How do you hold on to a protein surface where aromatic rings, prolines and leucines lie mixed with charged side chains and exposed backbone? A binder has to cover the greasy parts while compensating any polar group that it takes away from water. That was the problem posed by our target, a tail fiber assembly protein from Escherichia.

This was the target's sequence: MMKYLYVNNLAYPYELQSLYVEKGEWPEEKGVDIDEVIFREYFYDTPPEGKYRCVGEDGLPAWADIPPPTREEQIASAETKKQQLINQANEYINSKQWPGKAAIGRL

And this was the starting design, a minibinder of 79 residues: NMSEEEKKELVKAARNLMIFFMNPLYKSRRDKSSSPEEEYKLQKSFNEAAQRFDRILDEQLESGDLTMEGVLEYMKSFQ

Predicted complex (target, then binder):
């Protein structure tokens, strides 16, 4: 028994079709029908490690590998983390948790 | 006391309402996603929220507190 319309990587229950139509949110694309077994695997169970749900070539849900970050993405992430560490250090110093500053300020 | 069939219908209705309110939230956040890793985190978060919602339903069903009005009111927080 097919209970959901799957389109644009989302599942829409047919039992709620009238509510979706009333809000103008029922998808206009053709999509494919999926059953409760497929819905549970992709929309309820925790995704397999290293995978994310995508639209397969047959229009059904499929698991795709999460690619490793590119060198450019690795560099950008490291720069962001470095700036976050600098900001945290500055907040610590300014929060008077630095003993020397707190002692001076309380005198 | 509700029959087992009535309990199953109430749980199904509550789950469908959860999906109804969660789909537009997921779509909005996915449209802002810039990478497969962000989409994975989003999908995992939404799937785990569905699992938590089921545990809440089970608790309310056992206590006798689950009603269609309560489910609808709970789901309003997603709007």
């Amino acid at each position: 028994m097919m209970k959901y319309l799957y389109v644009n990587n989302l599942a829409y229950p047919y039992e709620l079709q009238s509510l979706y139509v009333e809000k103008g949110e029922w998808p206009e694309e053709k999509g494919v029908d999926i059953d409760e077994v497929i819905f549970r695997e992709y929309f309820y169970d925790t995704p397999p490690e290293g995978k994310y749900r995508c639209v397969g070539e047959d229009g059904l849900p499929a698991w795709a590998d999460i690619p490793p970050p590119t060198r450019e993405e690795q560099i950008a992430s490291a720069e962001t983390k470095k700036q976050q560490l600098i900001n945290q250090a500055n907040e610590y110093i300014n929060s008077k948790q630095w003993p020397g500053k707190a002692a001076i300020g309380r005198l | 006391n509700m029959s087992e069939e009535e309990k199953k219908e109430l749980v199904k209705a509550a789950r469908n309402l959860m999906i109804f309110f969660m789909n537009p939230l997921y779509k909005s956040r996915r449209d802002k996603s810039s990478s497969p890793e962000e989409e994975y985190k989003l999908q995992k978060s939404f799937n785990e929220a569905a699992q938590r919602f089921d545990r809440i339903l089970d608790e309310q069903l056992e206590s006798g507190d689950l009603t269609m009005e309560g489910v609808l009111e709970y789901m309003k927080s997603f709007q």

Every structure and outcome I describe was computed, so these are a model's predictions of binding, with nothing measured.

The binder met the target with two helices. The first lay against the target's stretch from N8 to K23, and the second against its Y42 to R53 region. A script chose the replacements, and each candidate was compared with the current lead, initially the starting design.

The first candidate carried N16K, and its complex with the target was predicted to be about as tight as the original. On the first helix, the asparagine had hydrogen-bonded to the target's E15 and rested against the target's L16. Lysine touched both and formed a salt bridge with E15. Exposed charges are already well served by water, which may be why the new pairing brought no clear gain. The starting design stayed.

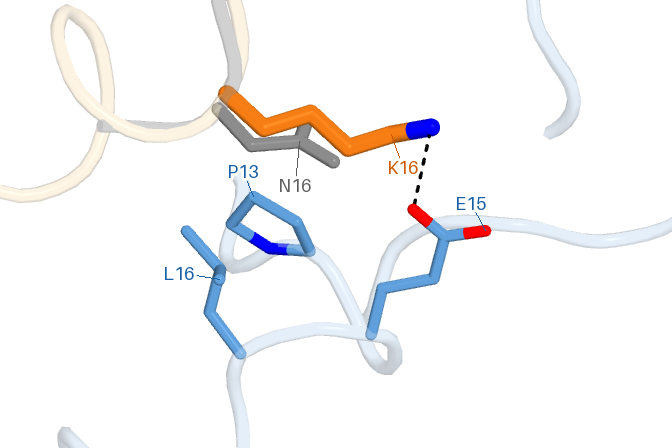
N16K is shown with the old side chain in gray, the new one in orange, and the target's P13, E15 and L16 in blue. These views use one predicted model apiece and draw its polar contacts as dashes; the description keeps to bonds found in a majority of the models.

Under Q43K, predicted binding was far worse. This glutamine, on the second helix, had lain against the target's Y52 and R53 and hydrogen-bonded to the R53 backbone. The lysine variant could not be placed reliably on the target, so I can only suggest that losing the amide and bringing a positive charge near an arginine were both unfavorable.

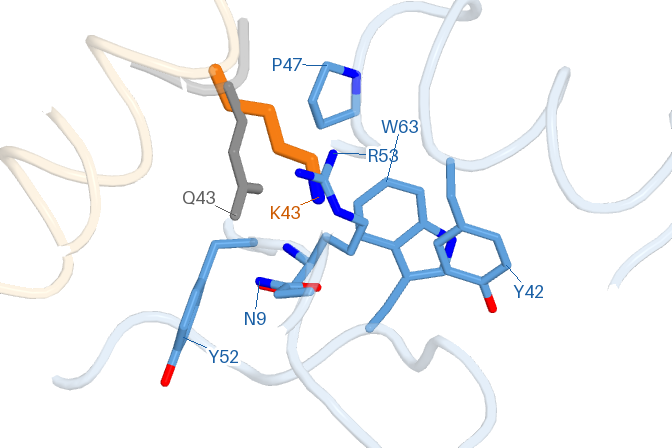
Q43K is laid onto the earlier design's pose, near the target's Y42, P47, Y52 and R53.

Consider next Q43Y, which greatly worsened binding in the model. Tyrosine still touched the target's Y52 and R53, but the backbone hydrogen bond disappeared. The binder shifted, gaining some contacts while its K27, R30 and P36 lost others. Since a neutral ring and a charged chain both fared badly, the likely requirement here was glutamine's particular fit and hydrogen bond.

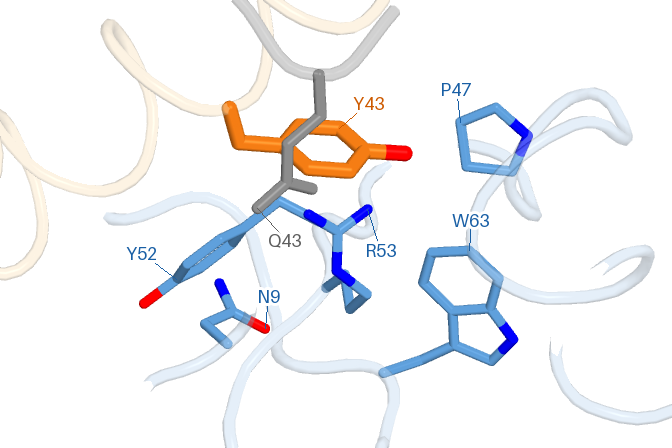
Q43Y is shown among the target's N9, P47, Y52, R53 and W63.

R30E appeared to impair modelled binding severely. From the first helix, arginine had reached the backbone of the target's N8 with a hydrogen bond. Glutamate, which is shorter and cannot donate to a carbonyl, found no lasting partner. The pose moved, and even the binder's N47, on the other helix, lost its bond to the target's Y42 backbone. The arginine may therefore have helped to position the whole binder.

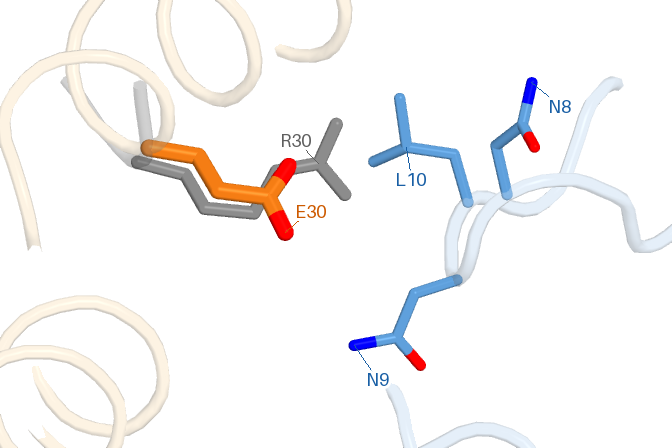
R30E is shown beside the target's N8, N9 and L10.

After Q51Y, the predicted affinity was much lower. This second-helix glutamine had leaned on the target's Y44 and hydrogen-bonded to both the Y44 backbone and T46. Tyrosine kept none of that, and in the shifted pose the binder's K44 also left the target's T46 and P47. A rigid ring apparently could not stand in for a slender polar chain along this loop.

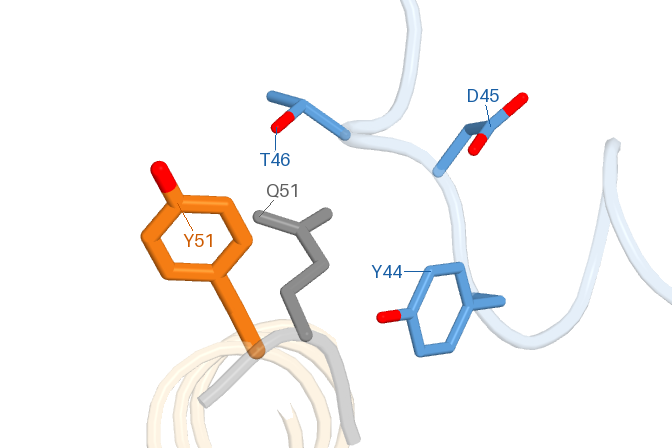
Q51Y is shown with the target's Y44, D45 and T46.

The complex with the N47H variant was predicted to be less tight than with the current lead. Asparagine, midway along the second helix's contact face, had bonded to the backbone of the target's Y42 and D45 while touching F43 and Y44. Histidine kept all this, adding a bond to the Y44 backbone and contact with P47. But the binder moved, and its E39, Y40 and K44 each gave up a partner. I read this as a larger side chain gaining locally at the expense of the overall fit.

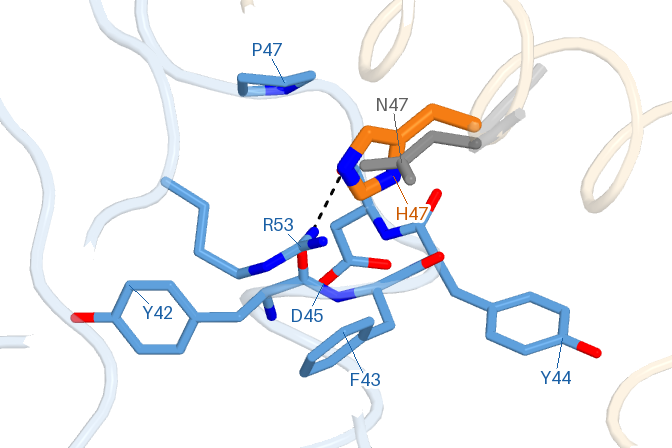
N47H is shown near the target's Y42, F43, Y44, D45 and P47, with the old binder laid onto the new pose.

Under Y40N, computed binding was essentially unaffected. The tyrosine, early in the second helix, had rested on the target's P47 and I66. Asparagine kept I66 and hydrogen-bonded to the backbone of the target's K51, while the binder's K44 slipped off the target's T46. The ring thus seemed dispensable, although the candidate was not carried forward.

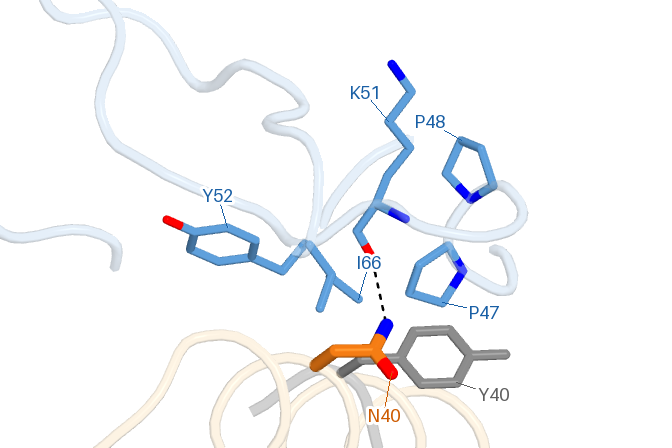
Y40N is shown among the target's P47, P48, K51, Y52 and I66.

Now take E48L, which weakened predicted binding. The glutamate, on the second helix, had only grazed the target's T46, and leucine made no persistent contact. The pose changed, with contacts gained and lost elsewhere. Exposing a greasy side chain to water may have been a cost, but the local contacts did not explain the result.

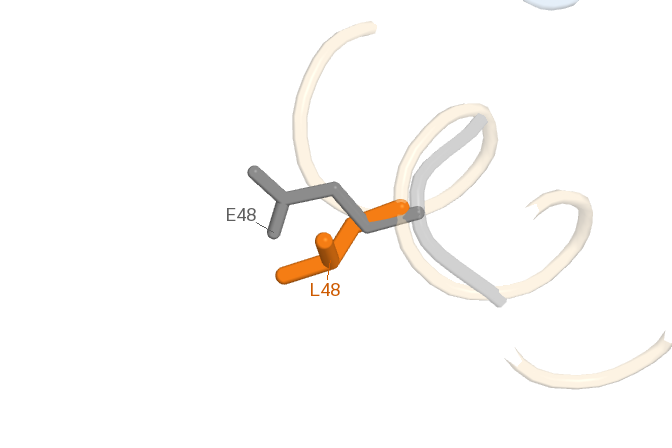
E48L is shown with the old binder laid onto the new pose and no target residue close enough to draw.

Q51K also appeared to impair binding in the model. Lysine merely brushed the target's T46, giving up glutamine's hydrogen bonds and its contact with the target's Y44, and the binder shifted. Evidently a long, flexible, polar side chain was not enough if it failed to engage that loop.

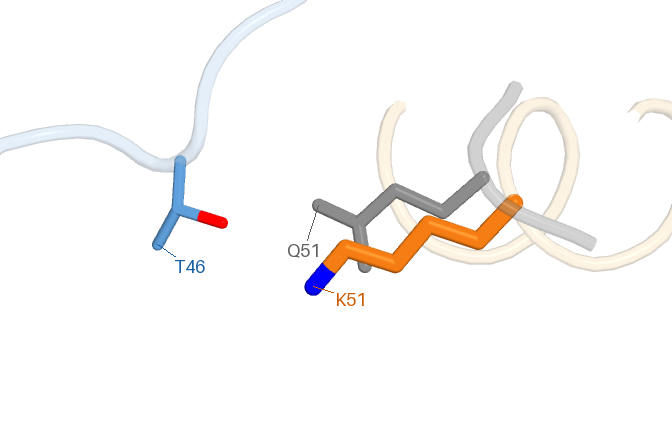
Q51K is shown beside the target's T46, with the old binder laid onto the new pose.

After Y40S, the predicted affinity was higher, and this candidate became the current lead. Serine retained the contact with the target's I66 and exchanged P47 for Y52. As the binder resettled, its S35 met the target's E73, although its E39 and K44 lost contacts. Perhaps a very small side chain let this end of the helix seat better, in a way that neither tyrosine nor the intermediate asparagine allowed.

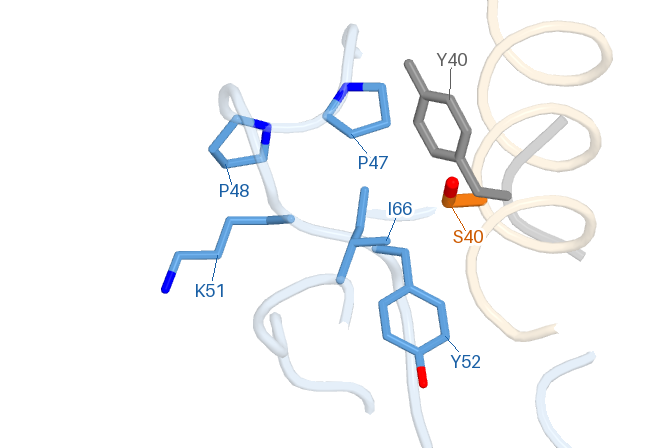
Y40S is shown among the target's P47, P48, K51, Y52 and I66.

With Y26W added to that design, the complex was predicted to hold far less tightly. Tryptophan, like the first-helix tyrosine before it, lay against the target's L10. Elsewhere, however, the binder's F20 lost the target's L16, and its S35 lost the target's E73. The bulkier ring may have strained the fit, though those changes hardly accounted for so large a drop.

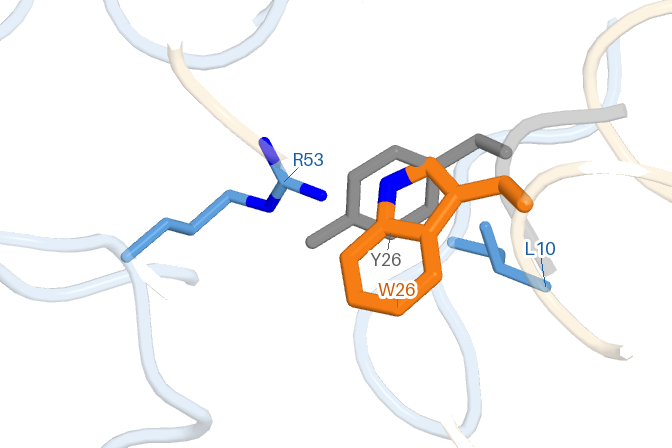
Y26W is shown with the target's L10 and R53.

Under Y26L, modelled binding was again far worse. Where tyrosine had covered the target's L10, leucine gave no trustworthy arrangement to inspect. With both a larger and a smaller hydrophobic residue faring badly, I infer that tyrosine's shape, or possibly its hydroxyl, mattered beyond simple greasiness.

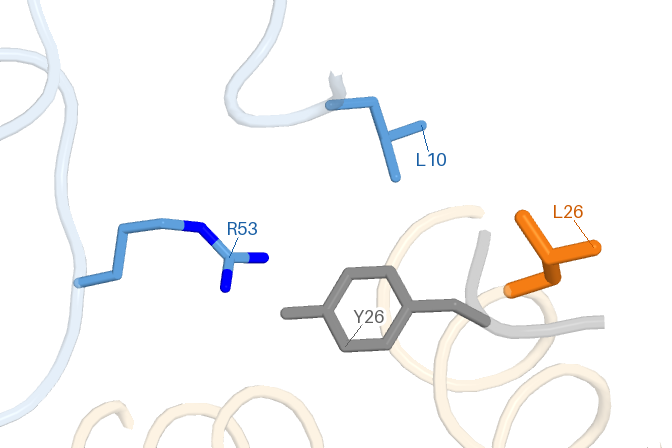
Y26L is laid onto the earlier design's pose, beside the target's L10 and R53.

Consider I56V, which left predicted binding about where it was. Neither residue at this second-helix position kept in touch with the target, so trimming a methyl group presumably changed little at the interface. The current lead kept its isoleucine.

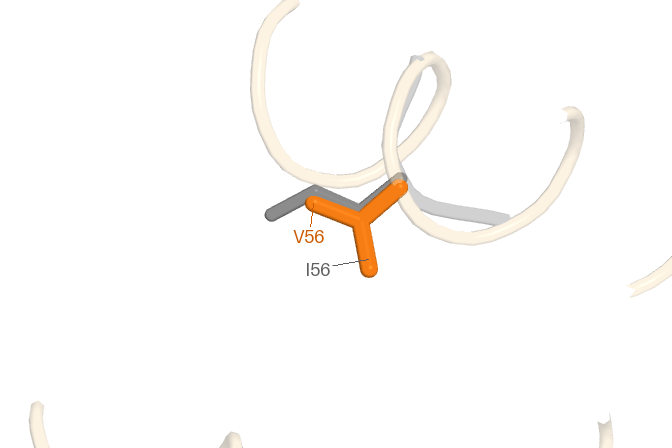
I56V is shown with no target residue near enough to draw.

Q51M appeared to weaken binding in the calculation. Methionine, roughly glutamine's size, preserved the contact with the target's Y44 but lost the hydrogen bonds to its backbone and to T46. The pose shifted, and a new salt bridge from the binder's D54 to the target's R40 came with the binder's R15 near that same positive charge. This suggested that filling the space could not replace the hydrogen bonds.

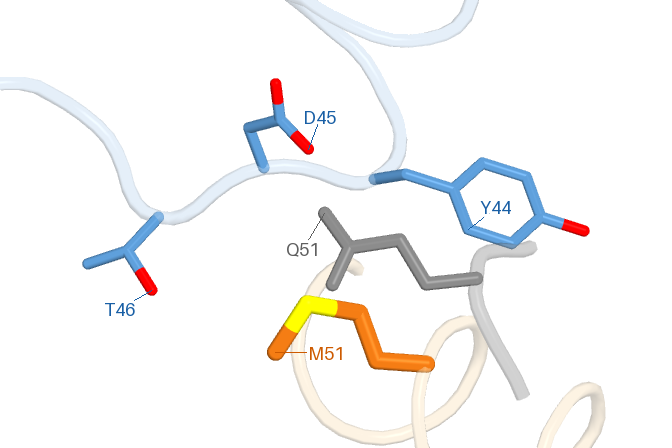
Q51M is shown beside the target's Y44, D45 and T46.

After Q51R, the expected affinity was about the same. Despite a shift in pose, arginine reproduced glutamine's hydrogen bonds to the target's Y44 backbone and T46, and lay against both residues. Tyrosine, lysine and methionine had all lost those bonds and fallen behind, so the bonding probably mattered more than charge. Glutamine stayed in the current lead.

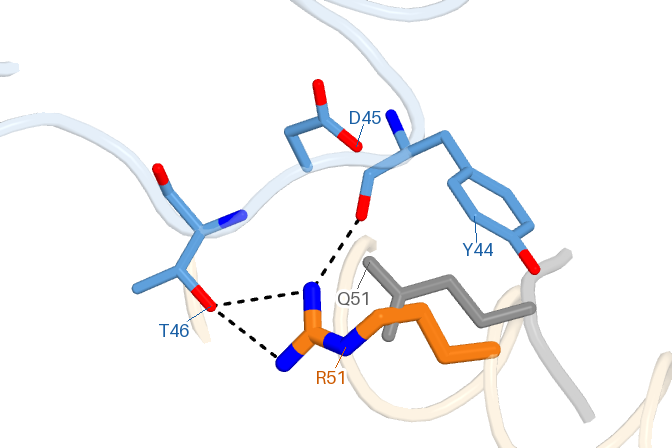
Q51R is shown next to the target's Y44, D45 and T46.

The complex with the N16L variant was predicted to be tighter, making it the current lead. Leucine gave up asparagine's hydrogen bond to the target's E15 and instead nestled against the target's P13, E15 and L16. The binder's K12 stopped packing against E15 but kept its salt bridge. Covering this partly nonpolar patch, including a proline that neither asparagine nor lysine had engaged, plausibly outweighed an exposed polar interaction.

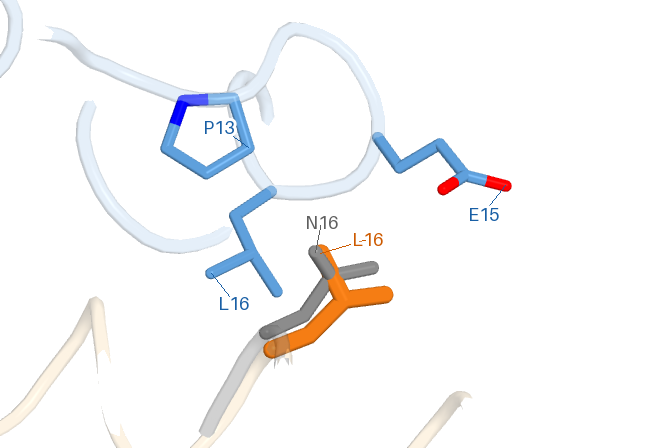
N16L is shown with the target's P13, E15 and L16.

Under F46Y, predicted binding was practically unchanged. Neither ring at this second-helix position made sustained contact with the target, so the added hydroxyl seemed to have nothing there to engage. The binder's K44 picked up contact with the target's P47 without evident benefit, and the replacement was not kept.

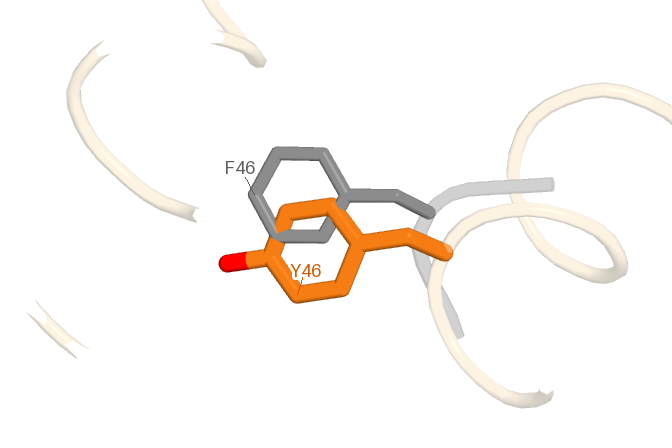
F46Y is shown with no target residue within drawing distance.

The best design overall was therefore N16L/Y40S, which had a confidently modelled interface and was predicted to bind better than the start.

This was its sequence: NMSEEEKKELVKAARLLMIFFMNPLYKSRRDKSSSPEEESKLQKSFNEAAQRFDRILDEQLESGDLTMEGVLEYMKSFQ

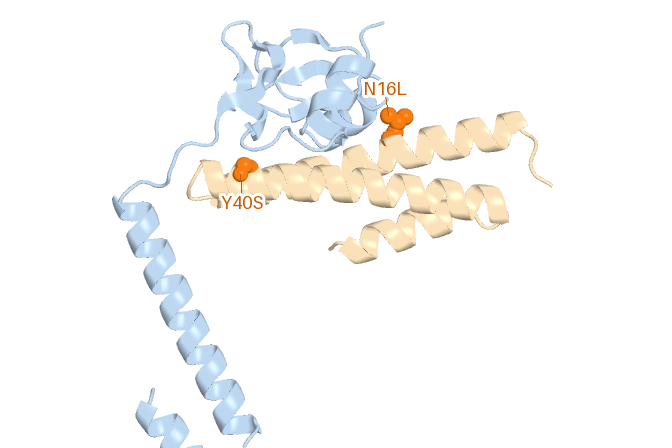
The whole final complex is shown with the target in pale blue, the binder in pale orange, and the N16L/Y40S side chains as orange spheres.

So what did this target want from a binder? On the first helix, the predictions favored a nonpolar face, with leucine at position 16 covering the target's P13 and L16. The binder's I19 and F20 extended that face and its N23 added hydrogen bonds, though these three were never varied. Position 26 did best as tyrosine against the target's L10, and position 30 as arginine reaching the target's N8 backbone.

On the second helix, they favored a small serine at position 40, followed by side chains that hydrogen-bonded to the target's backbone: glutamine at 43 for R53, asparagine at 47 for Y42 and D45, and glutamine or arginine at 51 for Y44. They argued against rings at 43, 47 or 51, lysine at 43 or 51, methionine at 51, glutamate at 30, tryptophan or leucine at 26, and leucine at the peripheral position 48. In these models, the better design covered more of the nonpolar patch and shed bulk at position 40 while leaving those backbone hydrogen bonds in place.